How can a small helical protein cover exposed aromatic and aliphatic side chains while accommodating the charges scattered among them? That is the problem posed by this site on a bacterial tetratricopeptide repeat protein, where tryptophan, phenylalanine and leucine lie beside arginines and glutamates.

Target sequence: MYLKLGDIASAEKTFKQALLANRDSYISMLELAEIFYLQQQIPAATQMYEQYVRTVGQKNQGARALWIGLRVARANADKMGMQVLVNQLRALFPESP

Starting minibinder, 94 residues long: SSMSKSEAIRKAKKLFRELLRIIMIGDESALKKFEKKLKDFLSEDPKVKKAYEKAAKEVKKEFKFVGKSSSIEDIIDLLMQTLQRLLERVASSQ

Modelled complex:
């Protein structure tokens, strides 16, 4: 979901409200993680992404979620986390023998 | 007279993996070489080029960043999401 500057603040409020109404809203967790990342709030993005992963399971992530995680890991200089996420992204599109 | 479907998928996966390597390293000069490789790949098959451009247009609509400075991160993000969408659509046709 793309957001103009004003749209980012409005989207943040919307997803925060959705998460307050349903603490298991993994869609809201992922959108907030991306929003915090785009705002350069890396600790908040990290916490929200980790909550997302705990909710859906490490192995149940789609390509977009893995990419958000990879960007967050890179912002934290977390090379081990980056390598895990890169491996998961590669596994979504395996090479043919 | 164009690429087979399996060859297009193989080349798209190779580009996807190369982009992942670029983000791991953070090498801006490698991104320019990557963009040329992508352009060359798209020029090999008009159907692949059209599918890529449609995916890119959709990604720009959904995830366009309004920041004051265009960053290398924004470029990589657009490329990654567009390739992911292209691969998902091609893989789903099986």

All structures and outcomes here come from computation, and none from laboratory measurement. Each candidate is made from the running best and compared with it. Residues belong to the binder unless marked as the target's.

## Candidate 1

Q: K61 in helix 3 has no steady target contact, while L87 in helix 4 rests against target F93. What do K61M and L87I do together?

A: The candidate ranks far worse. M61 grazes target L3 and I87 still meets target F93, but the binder shifts, separating K13 from target P94 and I23 from target W67. Isoleucine's branching near the backbone may fit poorly, though either mutation could be responsible.

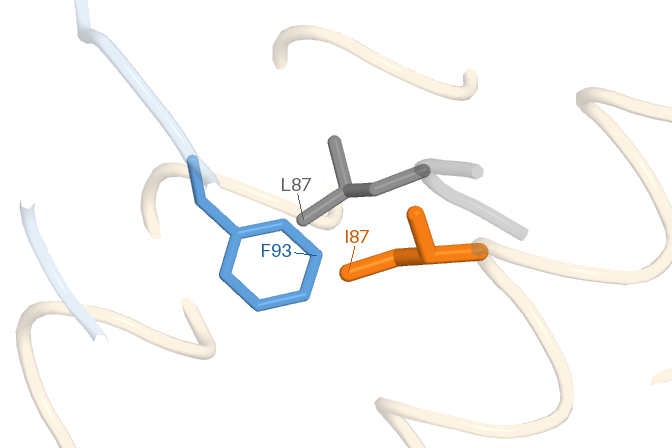
L87I beside target F93, with the old side chain gray, the new one orange and the target blue. Only one of the repeated predictions is pictured each time, with dashes for its possible hydrogen bonds; the text counts only contacts that most of the models share.

## Candidate 2

Q: L87W puts a large ring system where leucine touches target F93. How does it fare?

A: It is predicted to weaken binding greatly. W87 keeps that contact, but the pose moves, and K13 loses target P94 while L20 loses target V86. The extra bulk probably displaces the binder at the expense of helix 1.

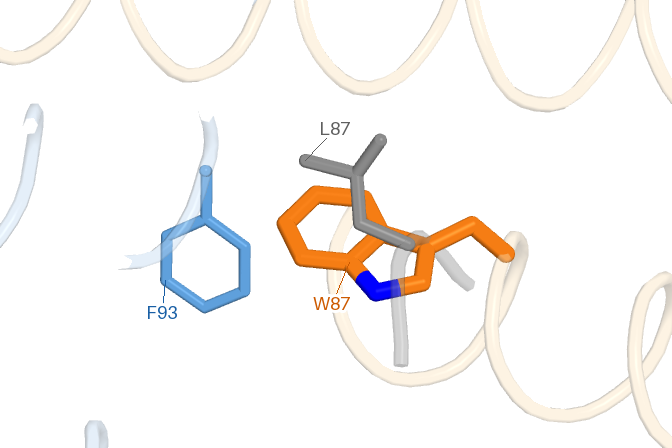
L87W next to target F93.

## Candidate 3

Q: L20 in helix 1 lies against target V86 and L89, and loop residue G26 just brushes target R74. What follows from L20K with G26A?

A: The pair ranks far worse. No reliable bound arrangement emerges, so new contacts cannot be described. Putting a charge against nonpolar side chains is a plausible cause, but the loss of glycine's flexibility may also matter.

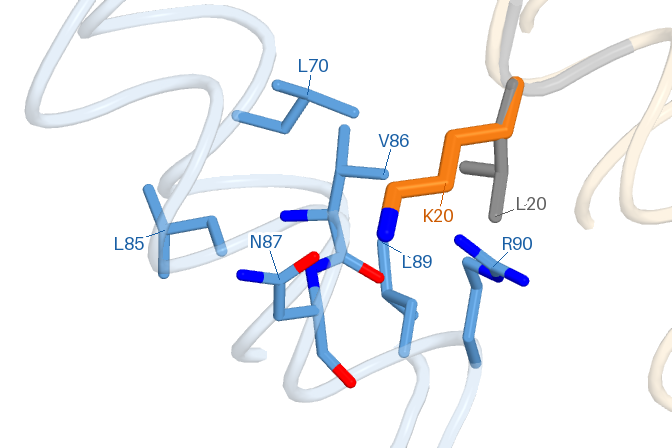
L20K, laid onto the earlier pose, among target L70, V86, L89 and R90.

## Candidate 4

Q: K13 in helix 1 contacts target F93 and P94 and hydrogen-bonds to the latter's backbone. What does K13F do?

A: Predicted binding weakens sharply. F13 touches only target F93, and in the shifted pose F16, L20 and Q84 lose target L89, V86 and A63, respectively. A phenyl ring cannot donate lysine's hydrogen bond, which likely helps position the binder.

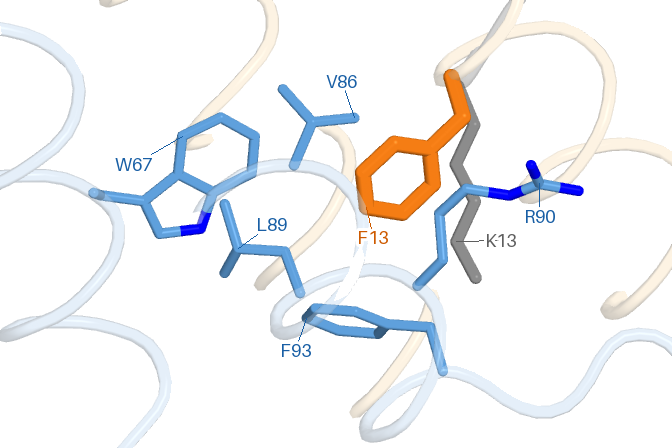
K13F with target L89, R90 and F93, the old binder laid onto the new pose.

## Candidate 5

Q: R17 in helix 1 hydrogen-bonds to the backbone of target R90 and F93 and forms a salt bridge with target E95, while lying against the positive target R90. E62 in helix 3 skims target Y2. How do R17H and E62K rank?

A: They rank far better, and both are carried into the new running best. H17 hydrogen-bonds to target R90, still touches target E95 and keeps the backbone bond to target F93. K62 forms a salt bridge with target E34, although it approaches the positive target R64. Histidine is mostly neutral, so it may relieve repulsion while preserving polar contacts, but neither mutation is tested alone.

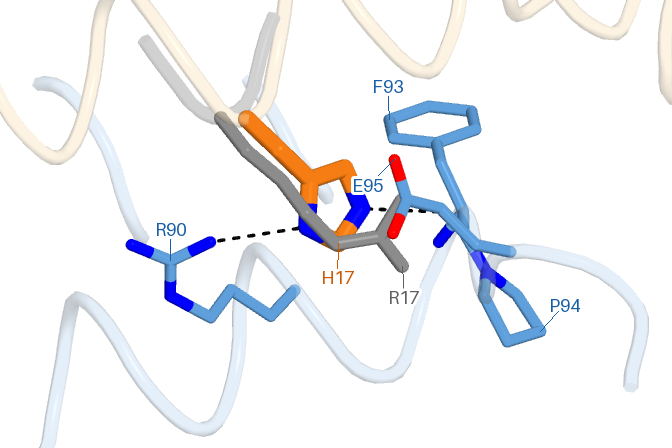
R17H among target R90, F93, P94 and E95.

## Candidate 6

Q: Loop residue K68 makes no consistent contact with the target. Does K68R matter?

A: The ranking is about the same, and the running best stays. R68 only grazes target L38 and Q40, probably too lightly to contribute.

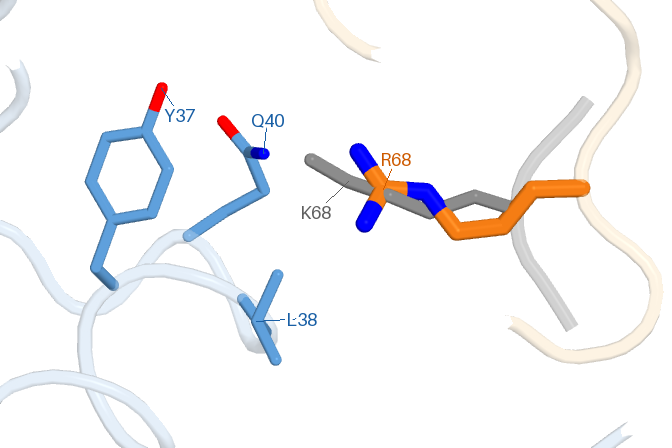
K68R near target Y37, L38 and Q40.

## Candidate 7

Q: I23 in helix 1 touches target W67, and L87 touches target F93. What is the effect of I23L with L87R?

A: Predicted binding hardly changes, so neither is kept. L23 meets target L70 and R74 instead, while R87 lies against target F93 and hydrogen-bonds to the backbone of target L92. Elsewhere, H17 gains a hydrogen bond to target E95 and D77 loses one to target W67. Gains and losses may cancel, and arginine's flexible stem may stand in for leucine.

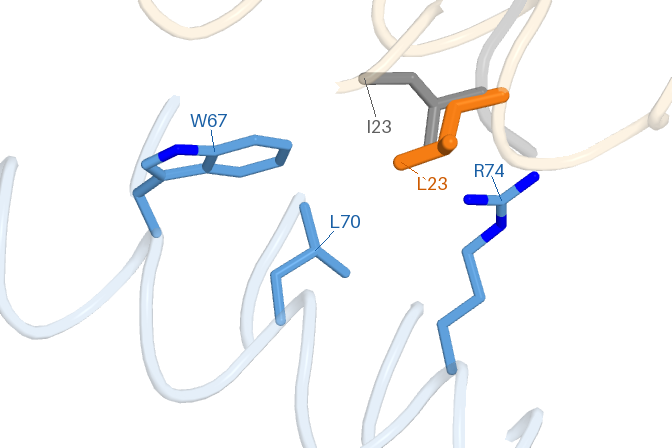
I23L with target W67, L70 and R74.

## Candidate 8

Q: K68P places a rigid proline at a loop position with no steady target contact. What happens?

A: The candidate ranks about level and is set aside. P68 also stays clear of the target, which may explain the tolerance. K62 loses its salt bridge to target E34, hinting that this pairing is dispensable.

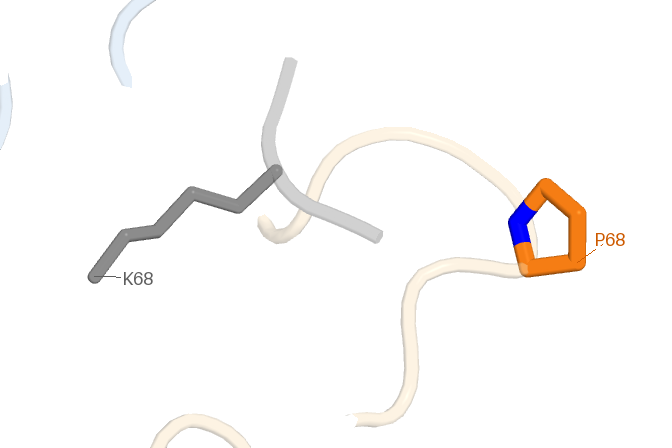
K68P, the old binder laid onto the new pose, with no target residue close enough to draw.

## Candidate 9

Q: F16 in helix 1 sits against target L89 and F93. How does F16W compare?

A: It ranks worse. W16 keeps both contacts and adds a hydrogen bond to the backbone of target L89, while K62 loses its salt bridge and D77 its packing against target R71. The double ring may be too bulky here for the added bond to pay off.

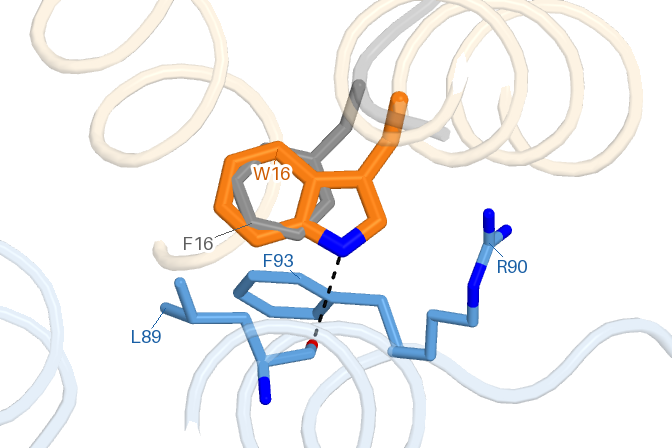
F16W beside target L89, R90 and F93.

## Candidate 10

Q: F16I replaces the same ring, which touches target L89 and F93, with a smaller aliphatic group. What is the result?

A: Binding is predicted to stay much the same, and F16 remains. I16 touches only target F93, while L20 picks up target W67. Nonpolar contact without a ring seems adequate here.

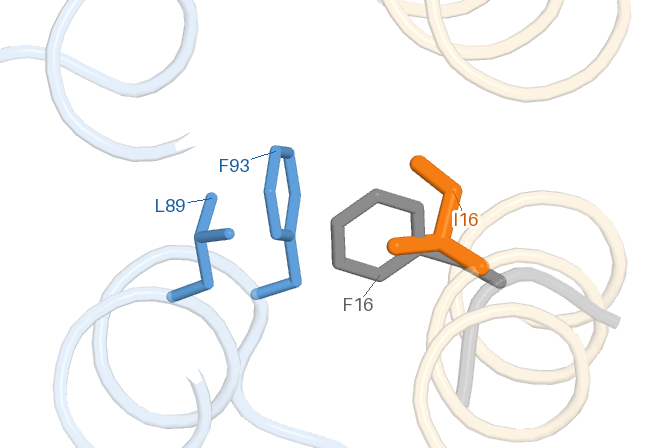
F16I with target L89 and F93.

## Candidate 11

Q: D77 in helix 4 lies against target W67 and R71, with a hydrogen bond to the first and a salt bridge to the second. L87 contacts target F93. What do D77T and L87F do?

A: Together they rank far worse. Both new side chains touch the same partners, but T77 makes neither polar bond. The binder shifts, and K13, F16 and I23 lose target F93, L89 and W67, respectively. The missing charge, another rigid ring at position 87, or both could explain the drop.

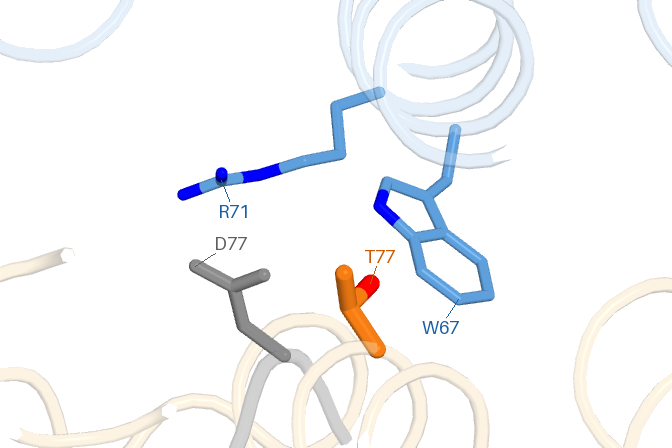
D77T facing target W67 and R71.

## Candidate 12

Q: I23 and helix 4 residue M80 both rest on target W67. How does the combination I23A and M80A fare?

A: It is predicted to weaken binding. Both alanines still reach target W67, and the A23 backbone hydrogen-bonds to target R74. Methyl groups presumably cover less of the broad ring, though the cost cannot be assigned to either position.

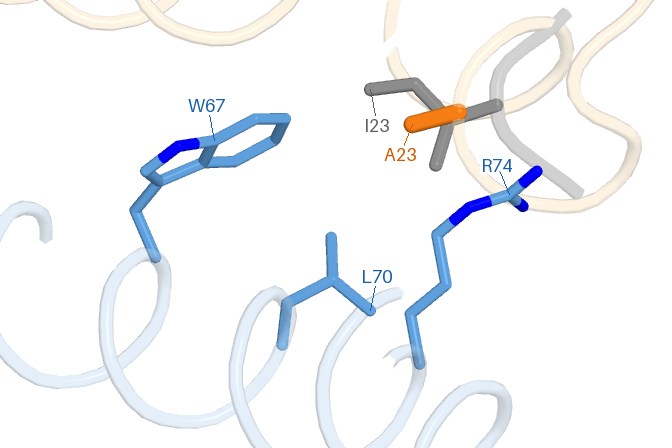
I23A near target W67, L70 and R74.

## Candidate 13

Q: F16Y adds a hydroxyl to the ring that contacts target L89 and F93. Where does it rank?

A: It ranks better and becomes the running best, joining R17H and E62K. Y16 retains both contacts and hydrogen-bonds to the backbone of target L89. Q84 gains a bond to the backbone of target A63, although E73 loses its salt bridge to target R74. Tryptophan also bonds to target L89, so tyrosine's likely advantage is doing so with nearly the shape of phenylalanine.

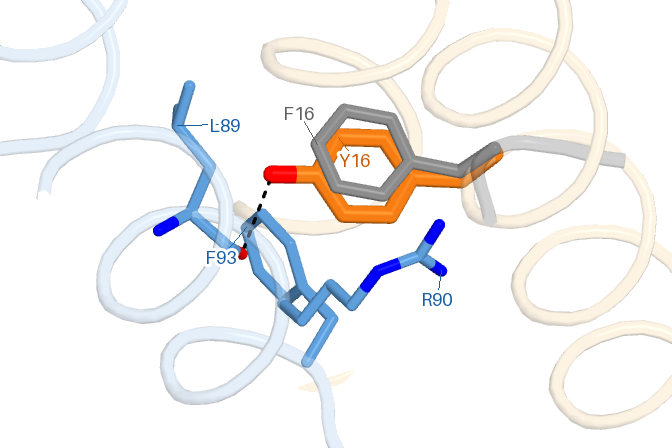
F16Y beside target L89, R90 and F93.

## Candidate 14

Q: In the running best, loop residue V66 only brushes target L5. What does V66A change?

A: The ranking barely moves, and the mutation is dropped. A66 has no steady target contact, suggesting that valine contributes little.

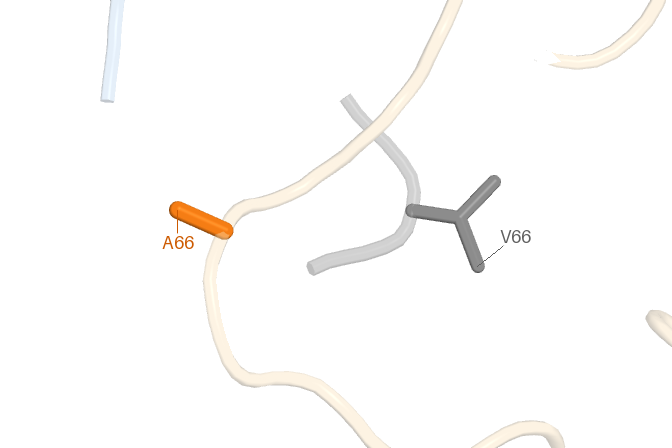
V66A, the old binder laid onto the new pose, with no target residue near enough to show.

## Candidate 15

Q: K13 now touches target F93 and hydrogen-bonds to the backbone of target P94. What comes of K13R?

A: Predicted binding is essentially unchanged, so K13 stays. R13 preserves both interactions and also rests against target P94. Unlike phenylalanine, arginine offers a flexible stem ending in a hydrogen-bond donor, apparently what this position needs.

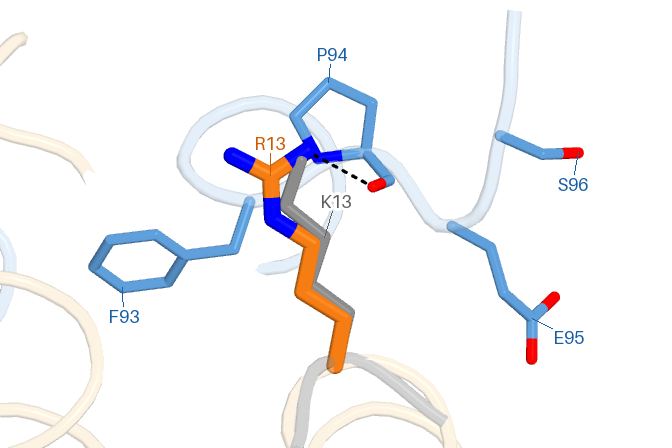
K13R with target F93, P94, E95 and S96.

## Candidate 16

Q: V66 grazes target L5, and Q81 in helix 4 lies against target W67. How does V66A perform together with Q81E?

A: The pair ranks about the same and is not kept. In a shifted pose, A66 meets target L38, and E81 adds a hydrogen bond to target W67 and a salt bridge to target R71. However, E81 sits near the negative target E34, and D77 loses its hydrogen bond to target W67, so the changes may offset one another.

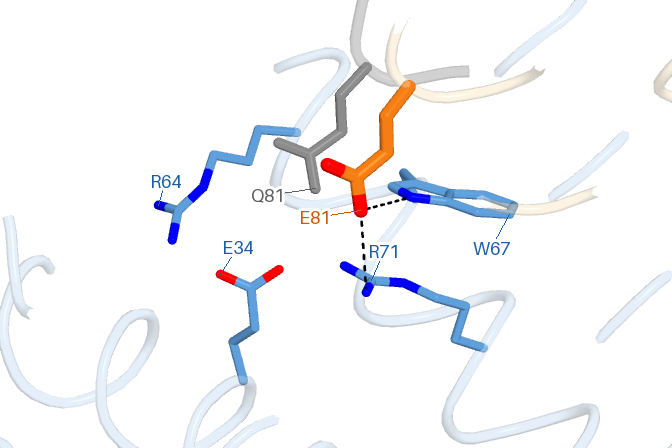
Q81E among target E34, R64, W67 and R71.

## What this target wants

The overall best is candidate 13, which carries F16Y, R17H and E62K. It ranks far better than the start, and its interface is predicted with confidence.

Final sequence: SSMSKSEAIRKAKKLYHELLRIIMIGDESALKKFEKKLKDFLSEDPKVKKAYEKAAKEVKKKFKFVGKSSSIEDIIDLLMQTLQRLLERVASSQ

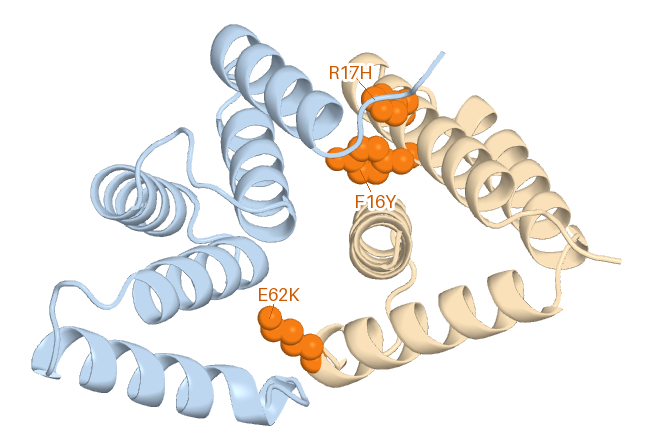
The whole final complex, with the target pale blue, the binder pale orange and the side chains that differ from the start as orange spheres.

The predictions favor an interface carried by helices 1 and 4, which cover target W67, L89 and F93 and hydrogen-bond to nearby target backbone. On helix 1, they favor a flexible donor, lysine or arginine, at position 13 and tyrosine at 16. Histidine at 17 with lysine at 62 gives the largest predicted gain. Because the K62 salt bridge is absent from the final model, reduced repulsion from target R90 is a plausible but unproven explanation.

Evidence from paired mutations is less certain, but it favors leucine at 20, substantial nonpolar side chains at 23 and 80 around target W67, and aspartate at 77 facing target W67 and R71. Leucine suits position 87, where arginine is also tolerated alongside I23L. The mutations tried at loop positions 66 and 68 make little difference.

The predictions argue against phenylalanine at 13 and tryptophan at 16 or 87 and, more tentatively, against lysine at 20 and isoleucine or phenylalanine at 87. A new side chain can keep its own contact while the binder loses others, so each mutation needs to be judged across the whole interface.